A nanobody against a DsrE/DsrF-like protein

The starting design was a 118-residue nanobody, modelled with its CDR loops and part of its framework lying against helices and loops of a DsrE/DsrF-like family protein from Litorivicinus lipolyticus. All structures and binding effects described here were computed and would need experimental confirmation.

Target sequence: MVPLQAPSFTQLSNHNFDELSALLMRADDLARASNFSPVEPVTFVLHGDEINLFKRANYGVNQSLVDLAARLDAFKVIDVRVCETWLRDNQVAVTDLPPFVELVPFGPSFQAGLARSGAIPF

Starting nanobody: QVQLVEYGGGSVQAGGYLRLSCVASGSVSRINDMGWYRQAPGKERELVASIDRDGDAIYADSVKGRFTISRDNAKNTVYLQMNSLKPEDTAVYYCAALILGFDPEYYWGQGTQVTVSS

Structure prediction before any mutation:
Amino acid sequence: MVPLQAPSFTQLSNHNFDELSALLMRADDLARASNFSPVEPVTFVLHGDEINLFKRANYGVNQSLVDLAARLDAFKVIDVRVCETWLRDNQVAVTDLPPFVELVPFGPSFQAGLARSGAIPF
Amino acid sequence: QVQLVEYGGGSVQAGGYLRLSCVASGSVSRINDMGWYRQAPGKERELVASIDRDGDAIYADSVKGRFTISRDNAKNTVYLQMNSLKPEDTAVYYCAALILGFDPEYYWGQGTQVTVSS
């Protein structure tokens, strides 16, 4: 019998490296410990300055964080969604980001929609 | 460029066991992670198990305690020991390899059928 768990999503409150890194490491730890067996990946909603951490120009400095996200995405542990409005407002092309991210029109509305549909904060 | 070939699929009765293997060739020194995915008819492909260069593994909850992934880096081969097989494990099993980078590379084998009859 496979335990059922509600879908979950990130609520980034200060949009910084430390907050995002901690959430990625938590998702990794849960996947390894098997105390967490999601029916769906944890949705990471990026809609602020943390998006800069994923830019191609910053990969050399942020390699460990970006590689962890890529691995967790490949293993269906996480799903990374990036706010298109933020990209437009900051003149960042989607090609400046890793290919595994998916765009959403407006990150805060997408996050609120997940909560309304019954997803719980990660 | 990496090529992956799976071996060891077949039919078995519930409670039985199978051992899959997957041999990698080509740019094998670049491979970070290897793993197994499965796809049952009408279902999406799902992760079964993955293993990194250091031998650290991740398992789907549905197979934990029953399946063991292991890796022989000298032979560029990954194995999946499947014990206590259930009809729900019936699927095509695909070997996968991941090369990390800003643009990650994903490689897939052609798949091997596993059928578990009750």

Residues are numbered sequentially along each chain, without an antibody numbering scheme. Binder D33 in CDR1 formed a salt bridge with target R71 and, with binder L47, S50 and I58, surrounded target F75. In CDR3, F102 nestled among target K55, R56, Y59, D96, L97 and P98, while L100 rested on target D67 and D103 paired with target R56. Framework residues D61 and K64 reached the target stretch from A33 to S37. Each candidate was made from, and compared with, the leading design at the time, called the parent.

The first candidate combined D33T in CDR1 with L100W in CDR3, and per the model it probably lowered affinity a great deal. No reliable pose emerged, so its contacts were unknown. Threonine lacks the charge that had paired with target R71, and tryptophan is far bulkier than the leucine beside target D67, so either could have been responsible.

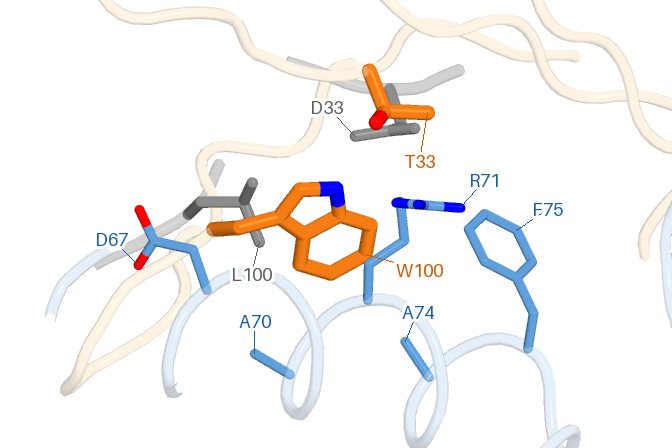
L100W and D33T near target D67, R71 and F75, with old side chains in gray, new ones in orange and target residues in blue. These views use one predicted model apiece and draw its polar contacts as dashes; the discussion ignores those that don't recur across predictions.

The predicted outcome of G101N and F102Y, neighbours in CDR3, was a large loss, and the nanobody could not be placed with confidence. G101 had only grazed target Y59 and D67, but glycine permits backbone shapes that other residues resist. Tyrosine added a hydroxyl to a ring already surrounded by target residues, so loop strain and a poorer fit were both plausible.

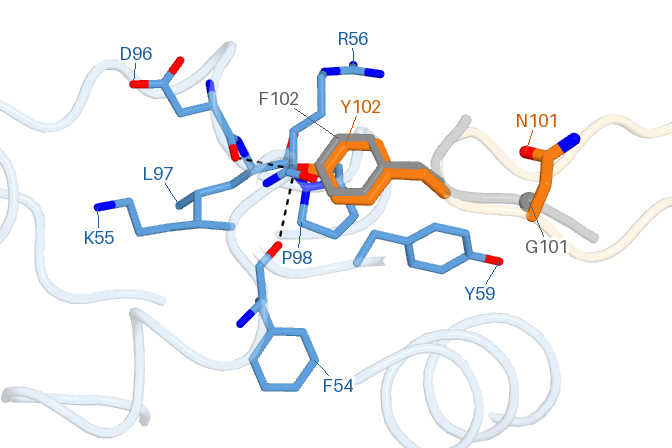
F102Y and G101N with target K55, R56, Y59, L97 and P98.

In silico, R53K in CDR2 and E105K in CDR3 raised affinity, and this candidate became the parent. Neither position held a steady contact before or after. Elsewhere, binder D61 gained a hydrogen bond to target N35, L98 met target A74, and D103 exchanged its salt bridge with target R56 for contact with target P99. Binder I58 left target R32, and F102 left target D96. The benefit appeared indirect, perhaps because the charge reversal at 105 altered how CDR3 settled.

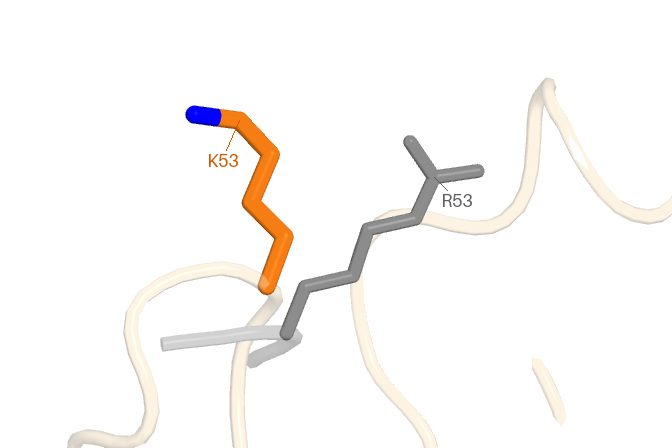
R53K, with no target residue near enough to be drawn.

What D56N in CDR2 and F102Y in CDR3 did was reduce predicted binding sharply, leaving no trustworthy pose. Binder D56 had lightly touched target R32, and asparagine removed a charge that could attract that arginine. The recurrence of F102Y in a large loss cast suspicion on the hydroxyl, although it had not been tested alone.

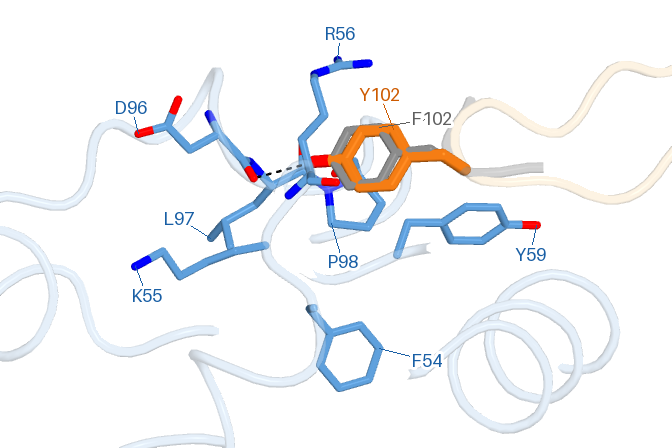
F102Y among target F54, K55, R56, Y59, L97 and P98.

Against the parent, the computed result for V28T in CDR1 and D103N in CDR3 was a loss. Position 28 had no steady contact in either form. D103 had rested against target P99, whereas the asparagine only brushed P99 and R56, and binder P104 took up contact with P99. A negative charge near target R56 may have been useful even without a persistent salt bridge.

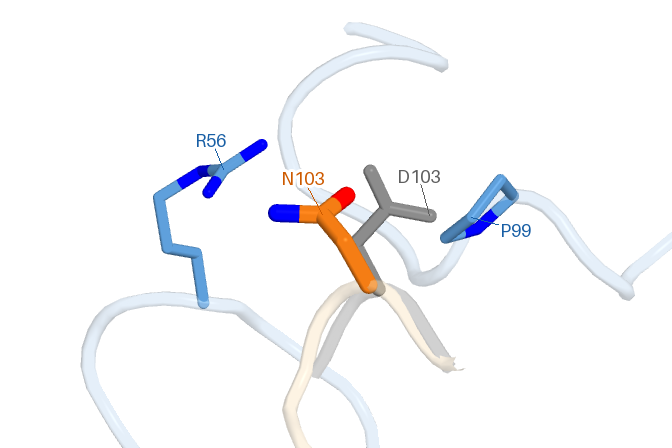
D103N beside target R56 and P99.

According to the model, the CDR3 pair G101Q and D103S probably weakened binding greatly. The complex was too uncertain to supply new contacts. Glutamine put a long side chain where glycine had skirted target Y59 and D67, and serine removed the carboxylate beside target P99. Changes on both sides of binder F102 may have disturbed how the loop presented that ring.

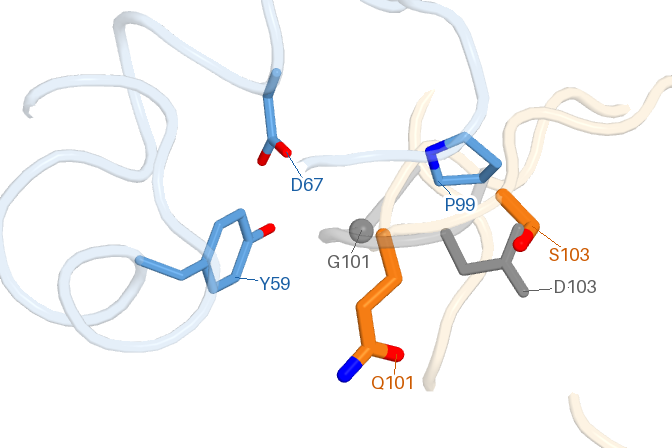
D103S and G101Q with target Y59, D67 and P99.

The modelled outcome of D52T and A57P in CDR2, together with Y106Q in CDR3, was an improvement, and all three were carried forward. Position 52 gave up faint contacts with target R32 and R71, position 57 still made no steady contact, and Q106 only skimmed target A74, where the tyrosine had packed. Binder D56, however, gained a salt bridge with target R32 and D61 settled against target N35, although D33 lost its packing against target R71. Removing a nearby negative charge or stiffening CDR2 with proline may have helped position D56.

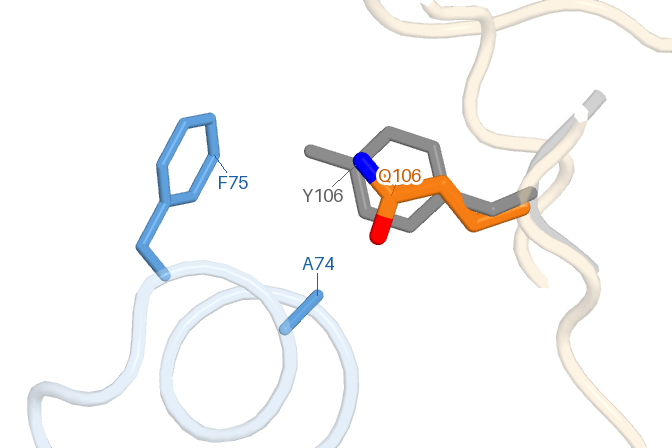
Y106Q beside target A74 and F75.

In the calculations, L100R and D103Y in CDR3 lowered affinity steeply, and no dependable pose was found. L100 had lain against target D67 and R71. An arginine there might pair with the aspartate, but it would also bring its charge close to R71. Tyrosine at 103 replaced a small acid beside target P99 with a large ring, another possible source of the loss.

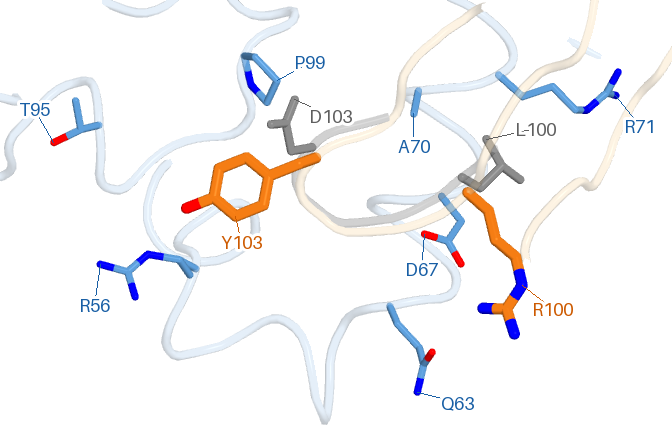
L100R and D103Y with target R56, D67, R71 and P99.

The effect of N32W in CDR1, with G101I and P104F in CDR3, was to cut predicted binding severely, and the binding geometry was left unresolved. In the parent, N32 had just reached target R71, G101 had passed close to target Y59 and D67, and P104 had sat against target A70 and F100. All three substitutions added bulk, and two removed residues that probably shaped the CDR3 backbone.

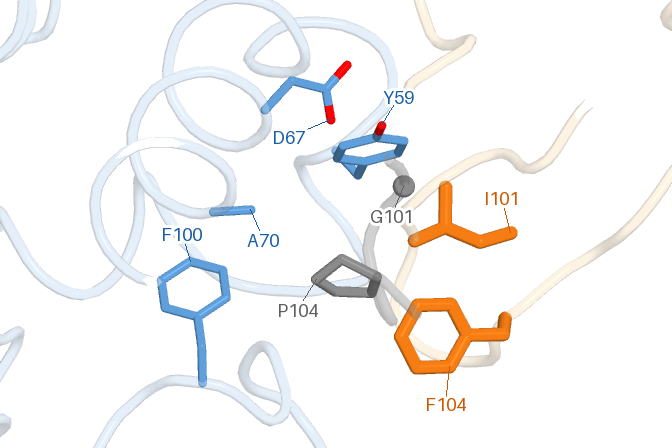
G101I and P104F with target Y59, D67, A70 and F100.

Relative to the parent, V28T and M34L in CDR1 gave a computed gain, and both were kept. Neither position steadily touched the target before or after. Binder D33, however, now packed against target R71 and F75 in addition to making its salt bridge, and framework K64 leaned on target N35. Residue 34 usually points into the nanobody core, so leucine may have adjusted the backbone carrying D33, though its effect was not separated from that of V28T.

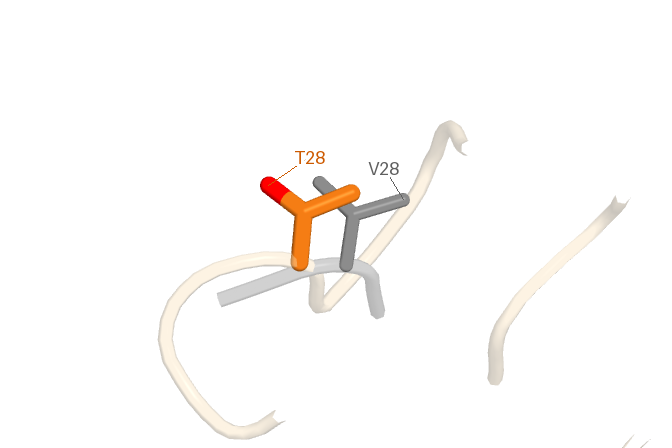
V28T, with no target residue within drawing distance.

Per the model, D33L in CDR1 with L100V and F102Y in CDR3 probably lowered affinity by a wide margin. No credible pose remained. Leucine could not reproduce the salt bridge to target R71, valine had less reach than the leucine that spanned target D67, A70 and R71, and tyrosine again altered the ring at 102. Three well-engaged positions had changed together, so their shares of the loss were unknown.

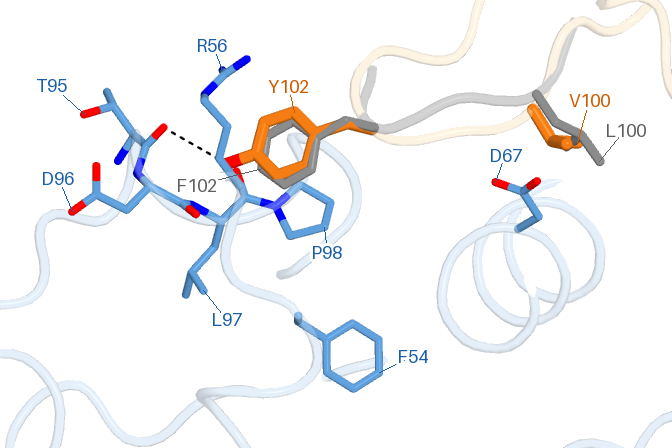
F102Y and L100V with target R56, D67, L97 and P98.

The predicted outcome of D56Q in CDR2 with L100K and F102Q in CDR3 was a heavy loss, with no settled placement on the target. Glutamine at 56 removed the charge that paired with target R32. The other two substitutions exchanged hydrophobic side chains for flexible, polar ones, which are generally more costly to withdraw from water.

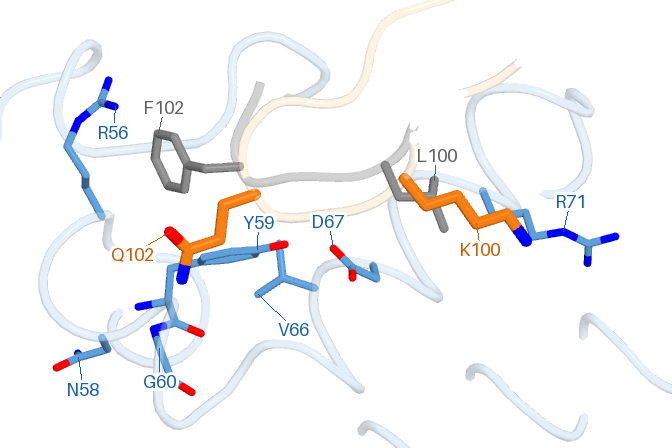
F102Q and L100K, laid onto the parent's pose, with target R56, Y59, D67 and R71.

In silico, D33E in CDR1 with T52I and Y59L in CDR2 lowered affinity greatly. Contacts at the substituted positions changed little: E33 kept the salt bridge to target R71 and the contact with F75, though it no longer packed against R71, and positions 52 and 59 still grazed target R71 and N35, respectively. Elsewhere, binder S50 and I58 came away from target F75, and D56 lost its bridge to target R32. The longer glutamate may have preserved its own ion pair while displacing CDR2, although the two substitutions within that loop could also have moved it.

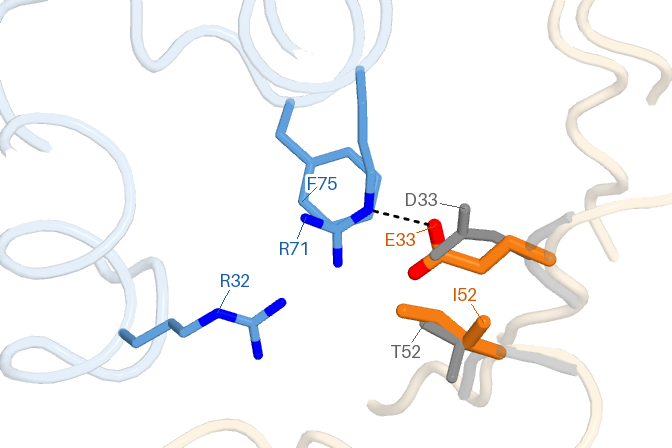
D33E and T52I with target R32, R71 and F75.

What Y59F in CDR2 and F102Q in CDR3 did was reduce modelled binding. Binder F59 stayed at the margin, near target N35 and F36. Q102 hydrogen-bonded to the backbone of target R56 and still lay against target R56 and Y59, but gave up K55, L97 and P98. Binder Y37 gained a hydrogen bond to the backbone of target A74, and D103 regained its bridge to target R56 while P104 replaced it on target P99. The new polar contacts apparently did not repay the loss of the ring and of D33's packing against target R71 and F75.

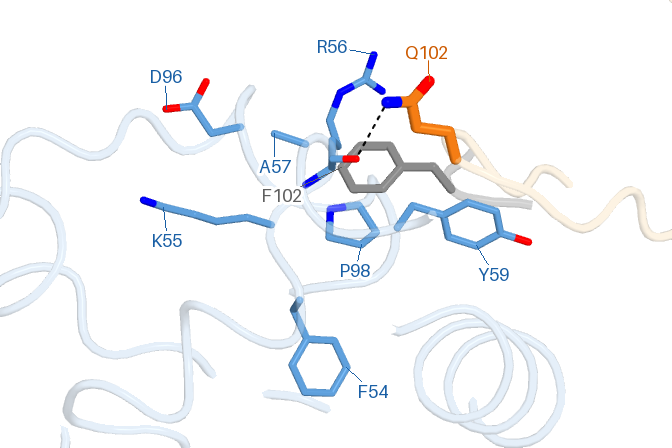
F102Q among target K55, R56, Y59 and P98.

With the parent as the point of comparison, R30K in CDR1 with D54Y and G55L in CDR2 left predicted binding about the same, and the parent was retained. None of these positions had a lasting target contact in either form, and the only contact lost was the packing of binder K64 against target N35. Sites away from the interface seemed able to accept considerable bulk without profiting from it.

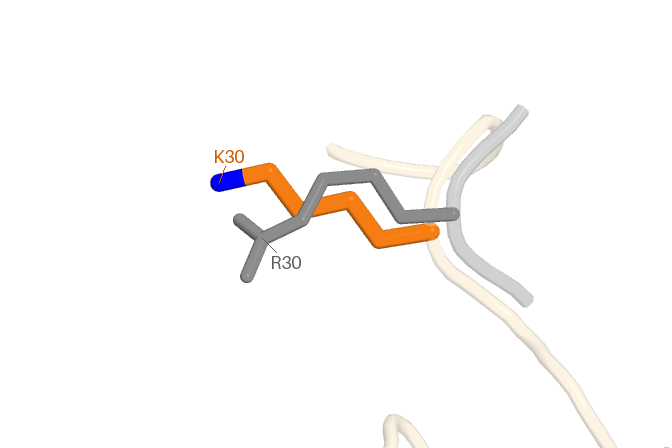
R30K, with no target residue close enough to appear.

By the model's estimate, S50M in CDR2 and G101M in CDR3 probably lowered affinity. M50 lay against target F75 as the serine had, and M101, like the glycine, only skimmed target Y59 and D67. Binder D61 lost its packing against target N35. The longer side chains found no new partners, but the contacts did not otherwise explain the loss.

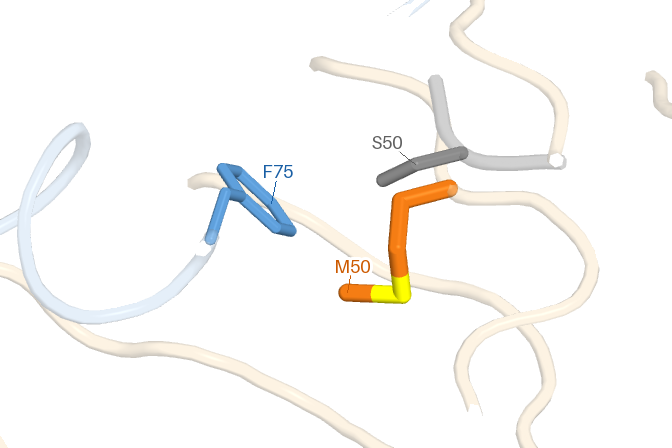
S50M beside target F75.

The computed outcome of D56T in CDR2 and D103T in CDR3 was a loss. T56 had no steady contact in place of the salt bridge to target R32, and binder K64 stopped packing against target N35. T103 stayed on target P99, where binder P104 joined it. The missing ion pair was the most visible explanation, although the charge removed at 103 may also have mattered.

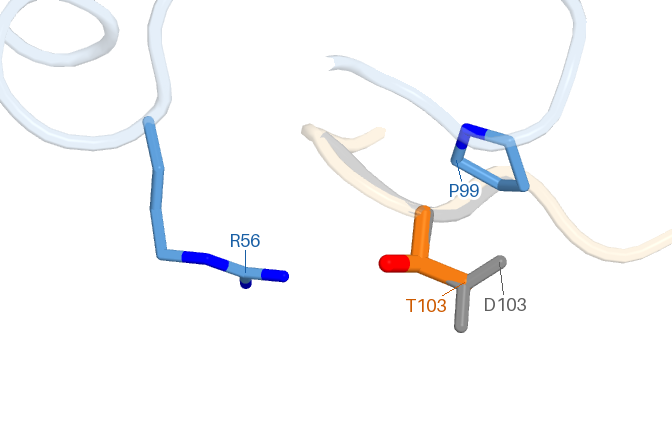
D103T beside target R56 and P99.

In the calculations, L100F and F102Y in CDR3 lowered affinity sharply. The new phenylalanine left target D67 and lay on A70, R71 and A74. Y102 kept the old ring's partners, added target V66, and hydrogen-bonded to the backbone of target F54 and K55. Meanwhile, binder D33 lost its packing against target R71 and F75, and S50 left F75. Accommodating the larger rings may have shifted the nanobody, so that richer contacts in one patch came at the expense of another.

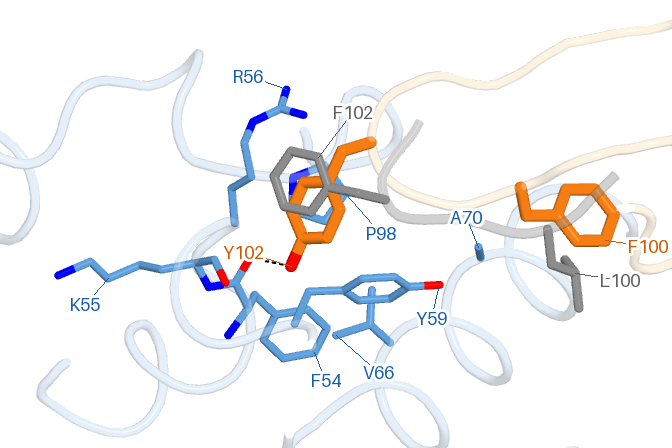
F102Y and L100F with target F54, K55, Y59, V66 and A70.

The effect of D33G in CDR1 and Y59R in CDR2 was to reduce predicted binding greatly. Glycine gave up both the salt bridge to target R71 and the packing against R71 and F75, while binder R59 merely brushed target F36. Binder T52 moved against target R71, but I58 lost target F75 and D61 lost its hydrogen bond to target N35. A neutral contact with R71 seemed a poor replacement for the aspartate.

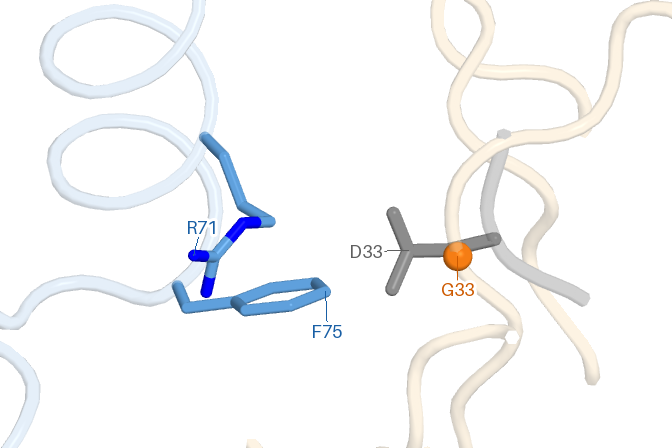
D33G beside target R71 and F75.

The best design overall was therefore the parent established by V28T and M34L, which also carried R53K, E105K, D52T, A57P and Y106Q. It was predicted to bind far better than the starting design, and its interface was modelled with confidence.

Final nanobody: QVQLVEYGGGSVQAGGYLRLSCVASGSTSRINDLGWYRQAPGKERELVASITKDGDPIYADSVKGRFTISRDNAKNTVYLQMNSLKPEDTAVYYCAALILGFDPKQYWGQGTQVTVSS

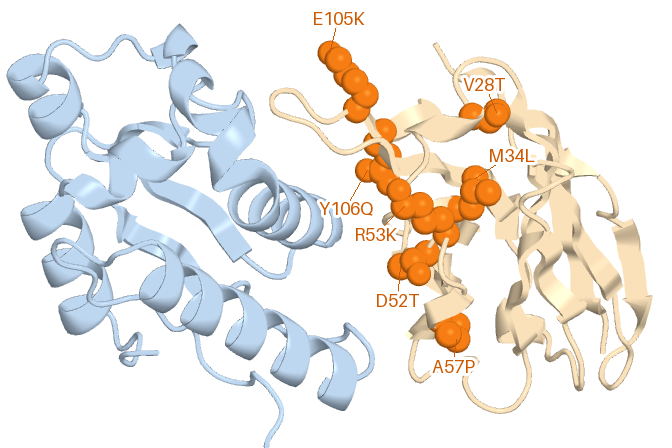
The final complex, with the target in pale blue, the binder in pale orange and the side chains that differ from the start as orange spheres.

The predictions favored a binder that held two patches of the target at once. At the helix bearing target R71 and F75, they favored a short acid at binder position 33, with L47, S50 and I58 gathered around F75, and leucines at 98 and 100 covering target D67, A70, R71 and A74. At the site lined by target K55, R56, Y59, L97 and P98, they favored phenylalanine at binder 102, flanked by G101, D103 and P104. An aspartate at binder 56 facing target R32, and hydrogen bonds from framework D61 and K64 to target N35, completed the interface.

The predictions disfavored candidates that lengthened or neutralized binder D33, removed the charge at 56 or 103, changed the size or charge of L100, added a side chain at 101, or made F102 more polar. Because substitutions always came in groups, these preferences were inferred from recurring patterns. The predicted gains came from substitutions at or beyond the rim of the interface, which kept the main contact residues and appeared to seat them better.